Side-chain swaps in a minibinder against a metal-dependent hydrolase

Our target is a metal-dependent hydrolase from Bacteroidota.

Target sequence: MSLVDALIDSKSETLKFYDLNSDDLLQSYEPGKWSIREILVHLADAESVLHERIKRVIAEPRQVIWAFDQDLWWQNLDYAHFPLEISKSLFMANRDSVIYLAERHYDGSEKREFIHSQTGLRTLKDEFDKVLWHNQNHLVQIRRALSIKTVC

Starting binder: SNVAEFLADLSPAQKELLKKQNEEYLAKQAARKANGEPPSDNEDEGFFAKDVSQTELVASYLQ

Here is the predicted structure of the unmutated complex.
């Protein structure tokens, strides 16, 4: 399966989870961890960040990309109440843009370098692969939360 | 790769921040491994957990 096909497949599954009912959205995969709702808000924000990084690395030479702190974003951007329909729209639009960019820029992207402030010297290929890896890891968490139903 | 060219336009304060973030990341990965913890689900920290050599490369230019 190509990266593009996998990005389309993970997009389709992720979009279905934005439509979960309110009881399911409150579930978590482990005590003290993010609820499905908070994961879905995070997925939209992470997609936005990764999309901008991909565009910046394609468009501009010698980029240094500064990390964002996902826990501070969770703490300070109201992940419990941020309008989920906005997150759904942001995720969809940014993923569609990433898919378009991957179709044109993924081949040979291992030759396009940048410095990540935490992880060091990386490539455009790494950022494309990370979009899929990160999304799939969070989908595992969502599926686990749904399998651990709480009666209340 | 030409790490020096990437760093050329950074101010001294930016270089110091980059050094701190590189070092903190390396320490986090070592601690997770020592404690038997799984890789982070964070998009940056977890994806590169097995490949710190490129983190160390940049750190060497910031010494």
């Amino acid at each position: 399966m190509s990266l593009v096909d996998a990005l389309i497949d993970s997009k389709s599954e992720t979009l279905k989870f934005y439509d979960l009912n309110s009881d399911d959205l409150l579930q978590s995969y482990e005590p003290g961890k993010w609820s499905i709702r908070e994961i879905l808000v995070h997925l939209a924000d992470a997609e936005s960040v990764l999309h901008e990084r991909i565009k910046r690395v394609i468009a501009e030479p010698r980029q240094v990309i500064w990390a964002f702190d996902q826990d501070l974003w969770w703490q300070n951007l109201d992940y419990a109440h941020f309008p989920l329909e906005i997150s759904k729209s942001l995720f969809m639009a940014n993923r569609d843009s990433v898919i378009y960019l991957a179709e044109r820029h993924y081949d040979g992207s291992e030759k396009r370098e940048f410095i990540h402030s935490q992880t060091g010297l990386r490539t455009l290929k790494d950022e494309f692969d990370k979009v899929l890896w990160h999304n799939q890891n969070h989908l595992v968490q969502i599926r686990r939360a749904l399998s651990i139903k709480t009666v209340c | 790769s030409n790490v020096a060219e990437f760093l050329a336009d950074l101010s001294p304060a930016q270089k110091e921040l980059l050094k701190k973030q590189n070092e903190e990341y390396l320490a986090k990965q070592a601690a997770r491994k020592a404690n038997g913890e799984p890789p982070s689900d964070n998009e940056d920290e977890g994806f590169f957990a097995k490949d710190v050599s490129q983190t160390e490369l940049v750190a060497s230019y910031l010494q």

Every structure and outcome we discuss is a computed prediction, and none comes from an experiment.

We begin with Q21S, which should bind about as well as its parent, the best design so far. In the binder's second helix, Gln21 lies against target Trp66 and hydrogen-bonds to target Ser117. Serine no longer reaches Trp66 but bonds to the Ser117 backbone, which may be enough.

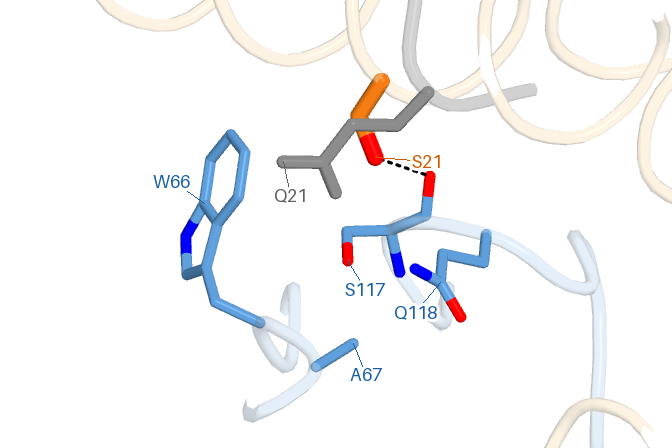
Q21S near target Trp66 and Ser117, with the old side chain gray, the new one orange and target residues blue. Throughout, dashed lines are the polar contacts of just the one model drawn; some don't hold up in repeat predictions, and the text doesn't count them.

Next is L17V, and the computed outcome is flat for binding. Leucine and valine both rest on target Trp66, so a smaller hydrophobic group seems adequate. We keep the parent.

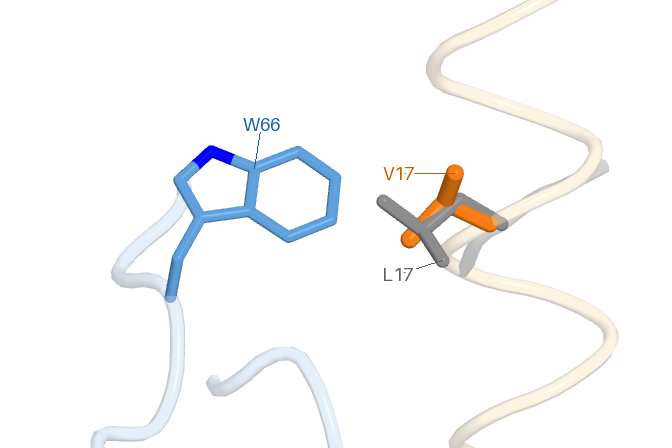
L17V beside target Trp66.

Per the model, G46Y probably boosts affinity. Glycine in the binder's long loop only grazes target Trp133, while tyrosine lies against it. The added ring plausibly buries enough surface to outweigh hydrogen bonds lost elsewhere. This design becomes the parent.

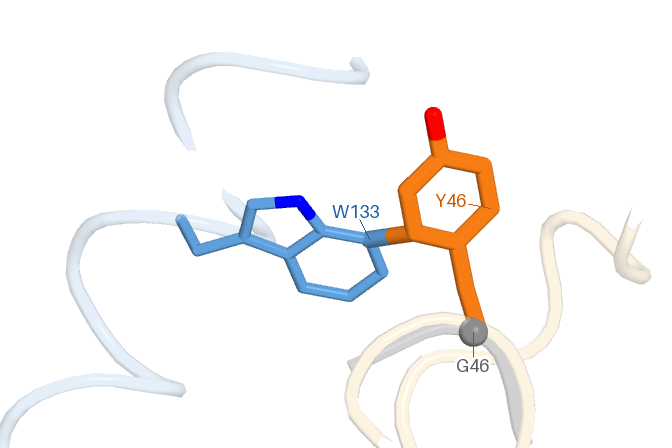
G46Y beside target Trp133.

The design with N22R, Y25L, D41S and Y46F should bind less tightly than the parent. Binder Arg22 loses asparagine's hydrogen bond to the target's Ser117 backbone, while the other swapped residues keep their partners. That bond is a suspect, though we cannot separate the swaps.

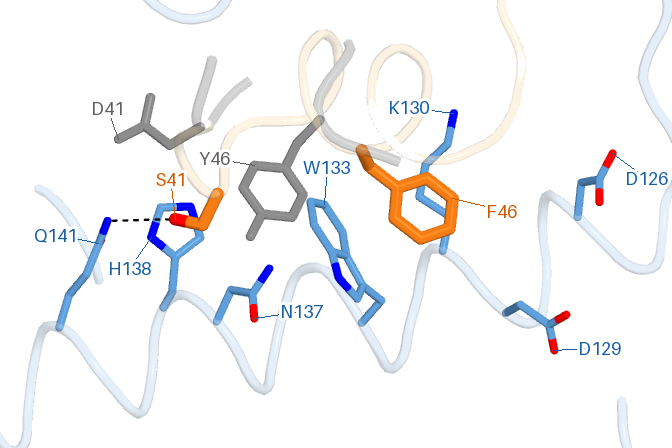
D41S and Y46F near target Trp133 and Gln141.

For S1K, Y25H, Y46D and F48W together, the computed outcome is negative for binding. Binder Asp46 puts a charge against target Trp133 where a ring used to be. The binder also shifts, drawing its Gln14 and Leu18 off target Trp66. Either change could contribute.

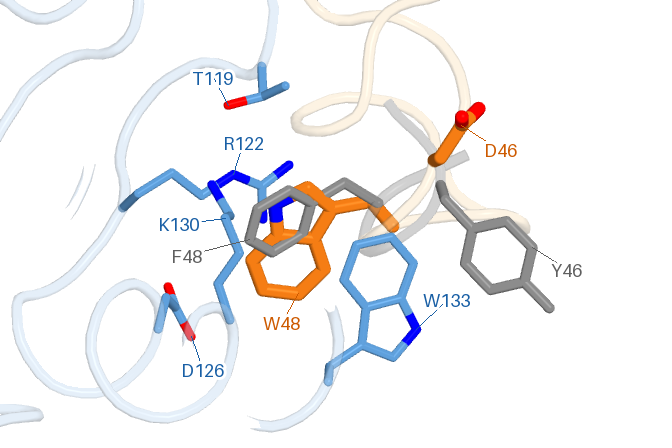
F48W and Y46D near target Arg122, Asp126 and Trp133.

Per the model, Y25N alone probably lowers affinity. Binder Tyr25 spans Gln118 and Thr119 in a target loop. Asparagine gains a hydrogen bond to the Gln118 backbone but leaves Thr119, suggesting that the ring's coverage is worth more than that bond.

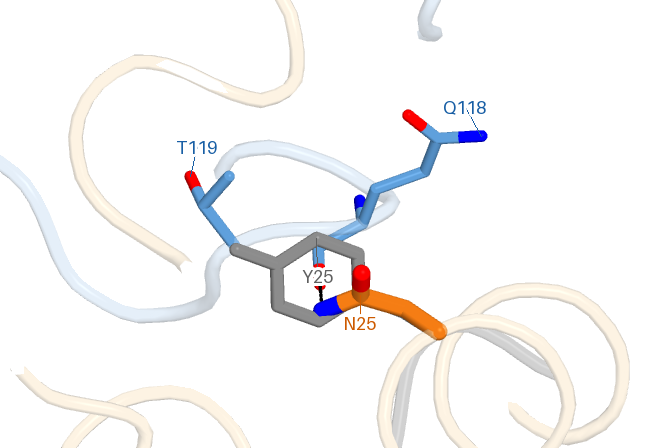
Y25N beside target Gln118 and Thr119.

Combining E5D, L18F, N42D and V58F should make binding far weaker. In the parent, binder Leu18 meets target Trp66 and Ser117, and binder Val58 meets target Ile115 and Gly120. Phenylalanines might crowd those sites, but the model cannot place this design reliably, so that remains a guess.

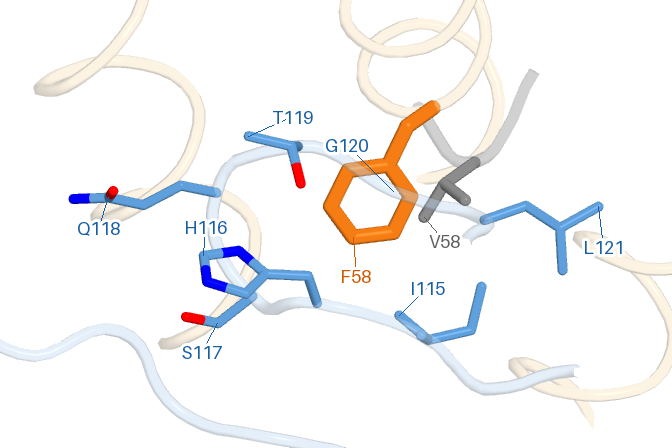
V58F near target Ile115, Gly120 and Leu121.

With F6W, E45T, F47H and V58L, the computed outcome is strongly negative. Binder Trp6 and Leu58 keep the old partners, and Thr45 adds contacts. At target Trp133, however, binder Tyr46 lets go and the more polar His47 replaces phenylalanine. Disturbing this patch may be part of the cost.

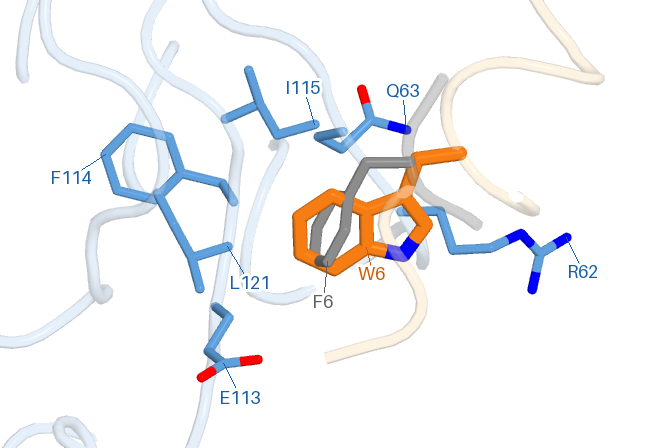
F6W near target Arg62, Glu113, Phe114 and Ile115.

Per the model, F6H probably leaves affinity unchanged. In the binder's first helix, histidine covers target Arg62, Glu113, Phe114 and Ile115 as phenylalanine does, and bonds to the Glu113 backbone. Gains may offset losses elsewhere, including binder Tyr46's contact with target Trp133. Phe6 stays.

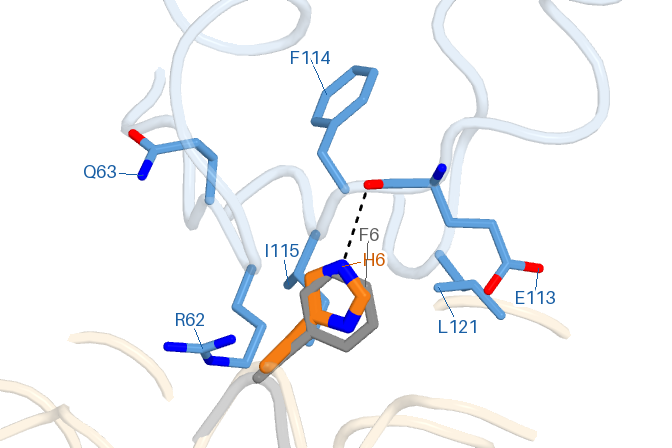
F6H near target Arg62, Glu113, Phe114 and Ile115.

The Q54M design should bind far less tightly than the parent. In the binder's third helix, Gln54 and Thr55 pair backbone to backbone with target Leu121 and Thr119. With methionine both bonds go, and binder Val52 pairs with Leu121 instead. A side chain can apparently pull a stretch of backbone out of register.

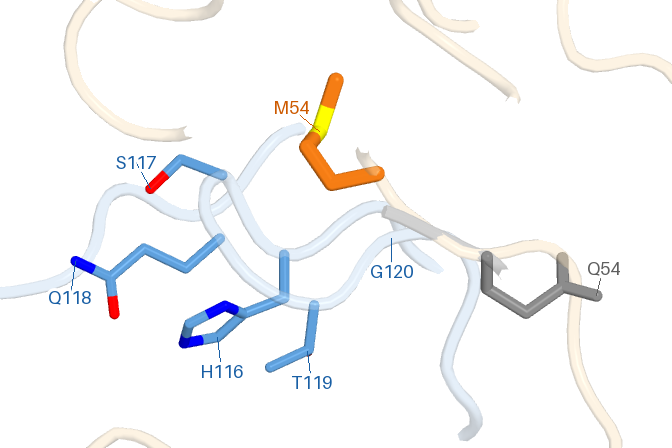
Q54M near target Ser117, Gln118 and Gly120, with the old binder laid onto the new pose.

For F6V, N42T, Y46T and L57E, the computed effect on binding is negative. Binder Val6 no longer reaches target Glu113 or Phe114, and binder Thr46 leaves target Trp133. Replacing rings with small branched groups probably sacrifices buried surface, though no swap is isolated.

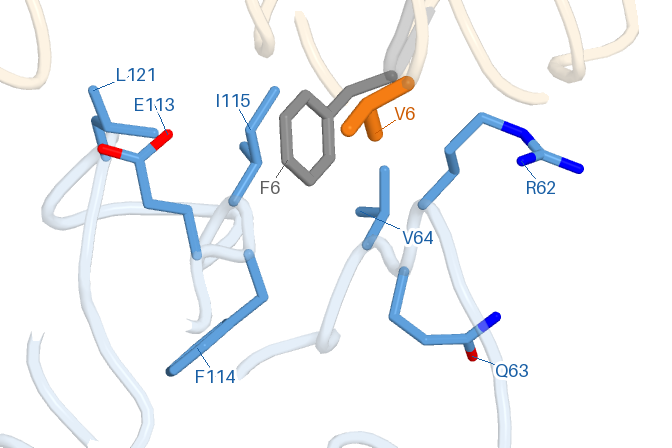
F6V near target Arg62, Glu113, Phe114 and Ile115.

Per the model, S1N, Q14F, Y25S and D44Q together probably lower affinity sharply. Binder Gln44 abandons aspartate's hydrogen bond to target His116 and turns to target Gln118. Binder Ser25 misses target Thr119, as asparagine does. Both losses may matter.

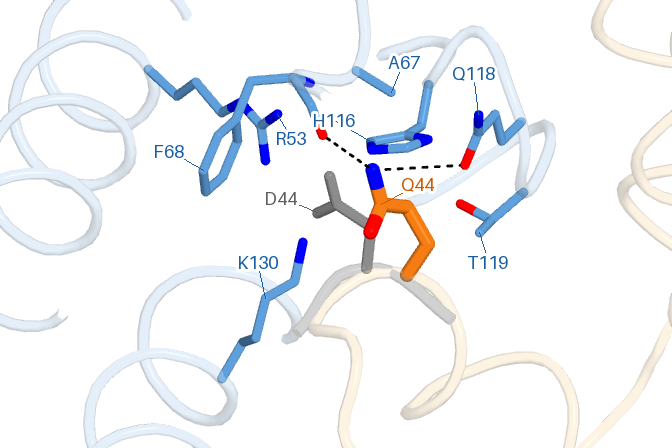
D44Q near target Arg53, His116, Gln118 and Lys130.

The Q54K design should bind more tightly than the parent. Unlike methionine, lysine preserves the backbone pairing with target Leu121. Its own contacts are unchanged and don't explain the gain, although binder Asp41 and Asp44 pick up hydrogen bonds to target Gln141 and Gln70. We carry Lys54 forward alongside Tyr46.

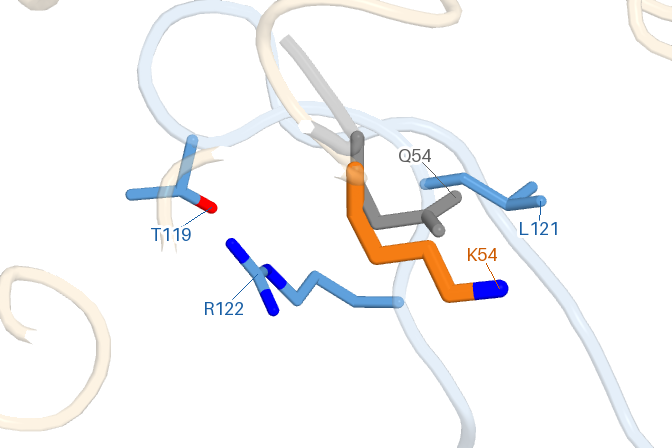
Q54K near target Thr119, Leu121 and Arg122.

For L17R, the computed outcome is flat. Arginine rests on target Trp66 just as leucine does, perhaps using its hydrocarbon stem. Taken with valine, this suggests a tolerant position. The parent stands.

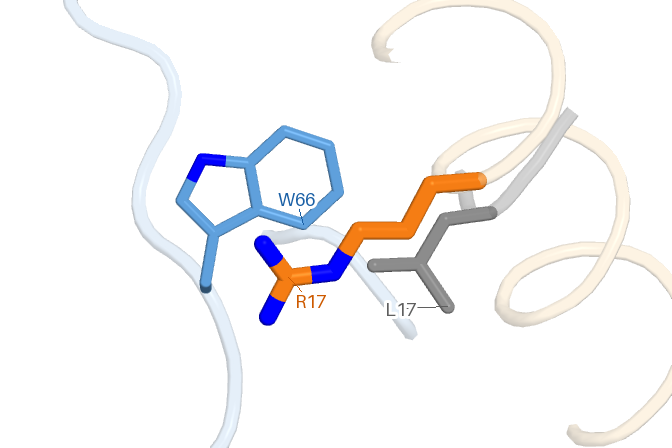
L17R beside target Trp66.

Now F6H returns on the current parent, and per the model it probably lowers affinity. Histidine makes the same contacts as before, so those don't explain the difference. Binder Asp41 does lose its recently gained bond to target Gln141. A swap's effect can evidently depend on its background.

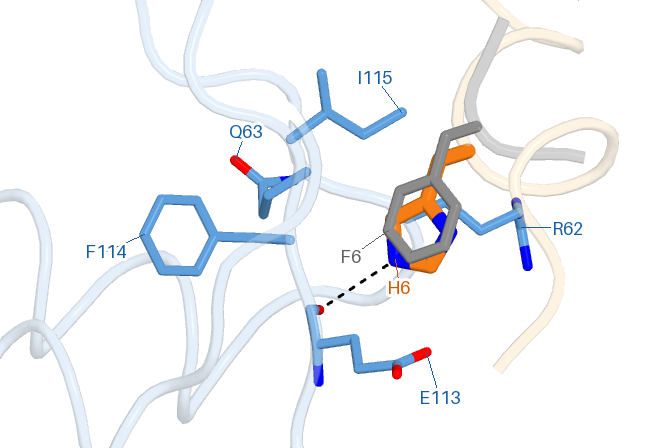
F6H beside target Arg62, Glu113, Phe114 and Ile115.

The design with F6P, L18K, D41F and N42A should bind far less tightly. There is no trustworthy bound structure to inspect. Proline may disrupt the binder's first helix while removing its ring, and Lys18 brings charge to a position that faces target Trp66 in the parent.

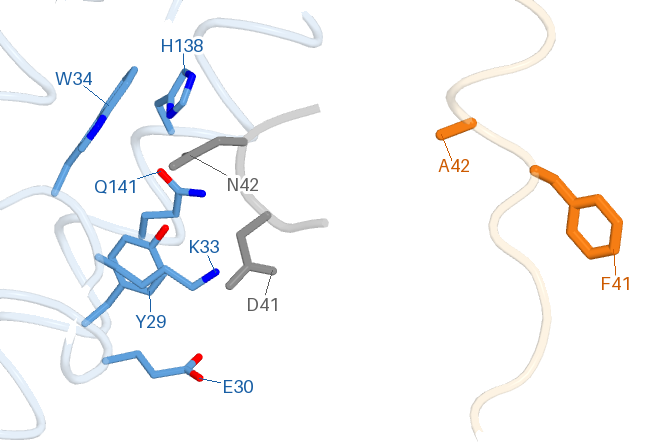
D41F and N42A near target Tyr29, Trp34 and Gln141, with the variant laid onto the earlier design's pose.

For V3F, Q14V, N42T and K54A, the computed outcome is heavily negative. In the parent, binder Gln14 touches target Trp66, Asn42 touches target Trp34, and Lys54 touches target Leu121. The new design's placement is too uncertain to tell us which change matters.

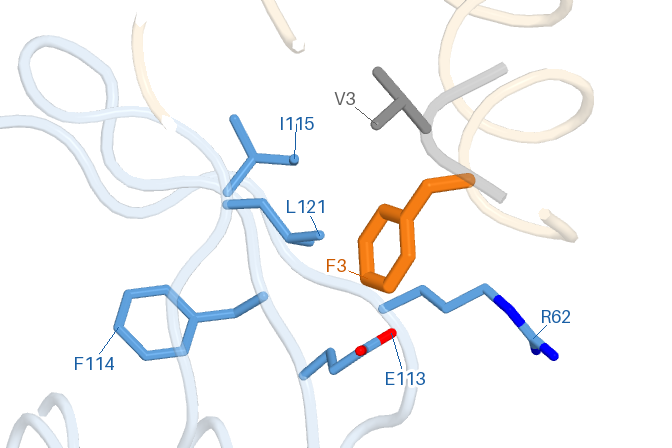
V3F near target Ile115 and Leu121.

Per the model, L17R, E43M, F47L and K54Q together probably boost affinity. Binder Glu43 only brushes target Trp133, whereas methionine nestles among target Ala46, Leu50, Phe68, Lys130 and His134, a partly hydrophobic pocket suited to a flexible, nonpolar chain. Next door, binder Asp44 regains a salt bridge to target Arg53 and a hydrogen bond to target His116. Binder Arg17 and Leu47 stay on target Trp66 and Trp133, and position 54 reverts to glutamine. Met43 is a tempting explanation, but it is never tested alone. We keep all four swaps.

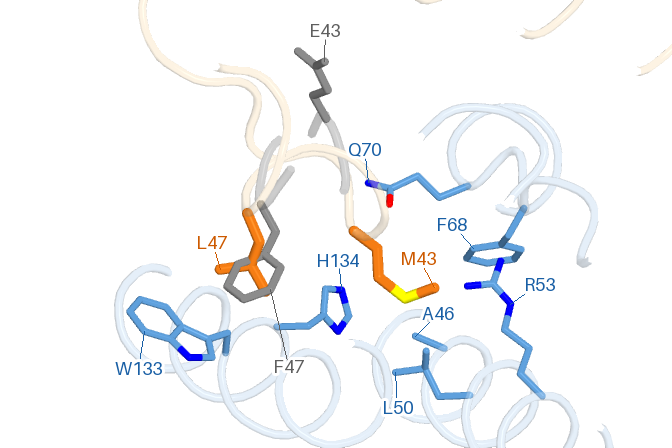
E43M and F47L near target Leu50, Phe68, Trp133 and His134, with the old binder laid onto the new pose.

That design is the best overall, and is predicted to bind far better than the start. Its net swaps are L17R, E43M, G46Y and F47L.

Final binder: SNVAEFLADLSPAQKERLKKQNEEYLAKQAARKANGEPPSDNMDEYLFAKDVSQTELVASYLQ

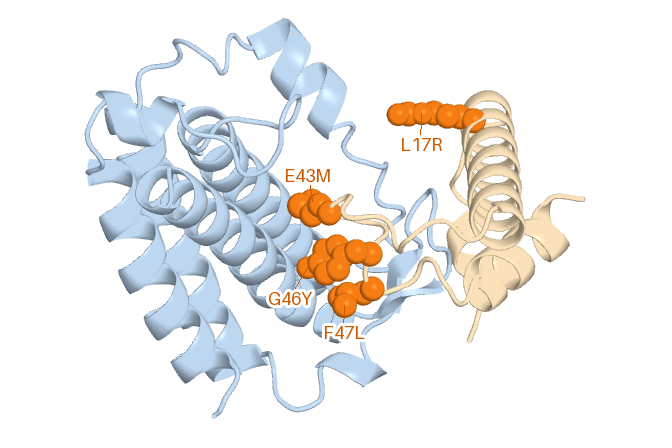
The final complex, with the target pale blue, the binder pale orange and side chains that differ from the start as orange spheres.

So what does this target want? In the binder's long loop, the predictions favor tyrosine at 46 against target Trp133, a gain we see in isolation. With support only from combined swaps, they favor methionine at 43 in the pocket by target Phe68, aspartate at 44 facing target Arg53, Lys130 and His116, and a hydrophobic residue at 47.

On the binder's helices, they favor phenylalanine at 6 on the strand around target Phe114, and tyrosine at 25 across target Gln118 and Thr119. Position 54 takes glutamine or lysine beside target Leu121, with lysine ahead in the direct comparison. Binder Leu18, Phe48 and Val58 supply further hydrophobic contact, though none is probed alone, while positions 17 and 21 tolerate the swaps we see. The predictions argue against methionine at 54 and against trading interface rings for small side chains, even when a new hydrogen bond comes with the trade.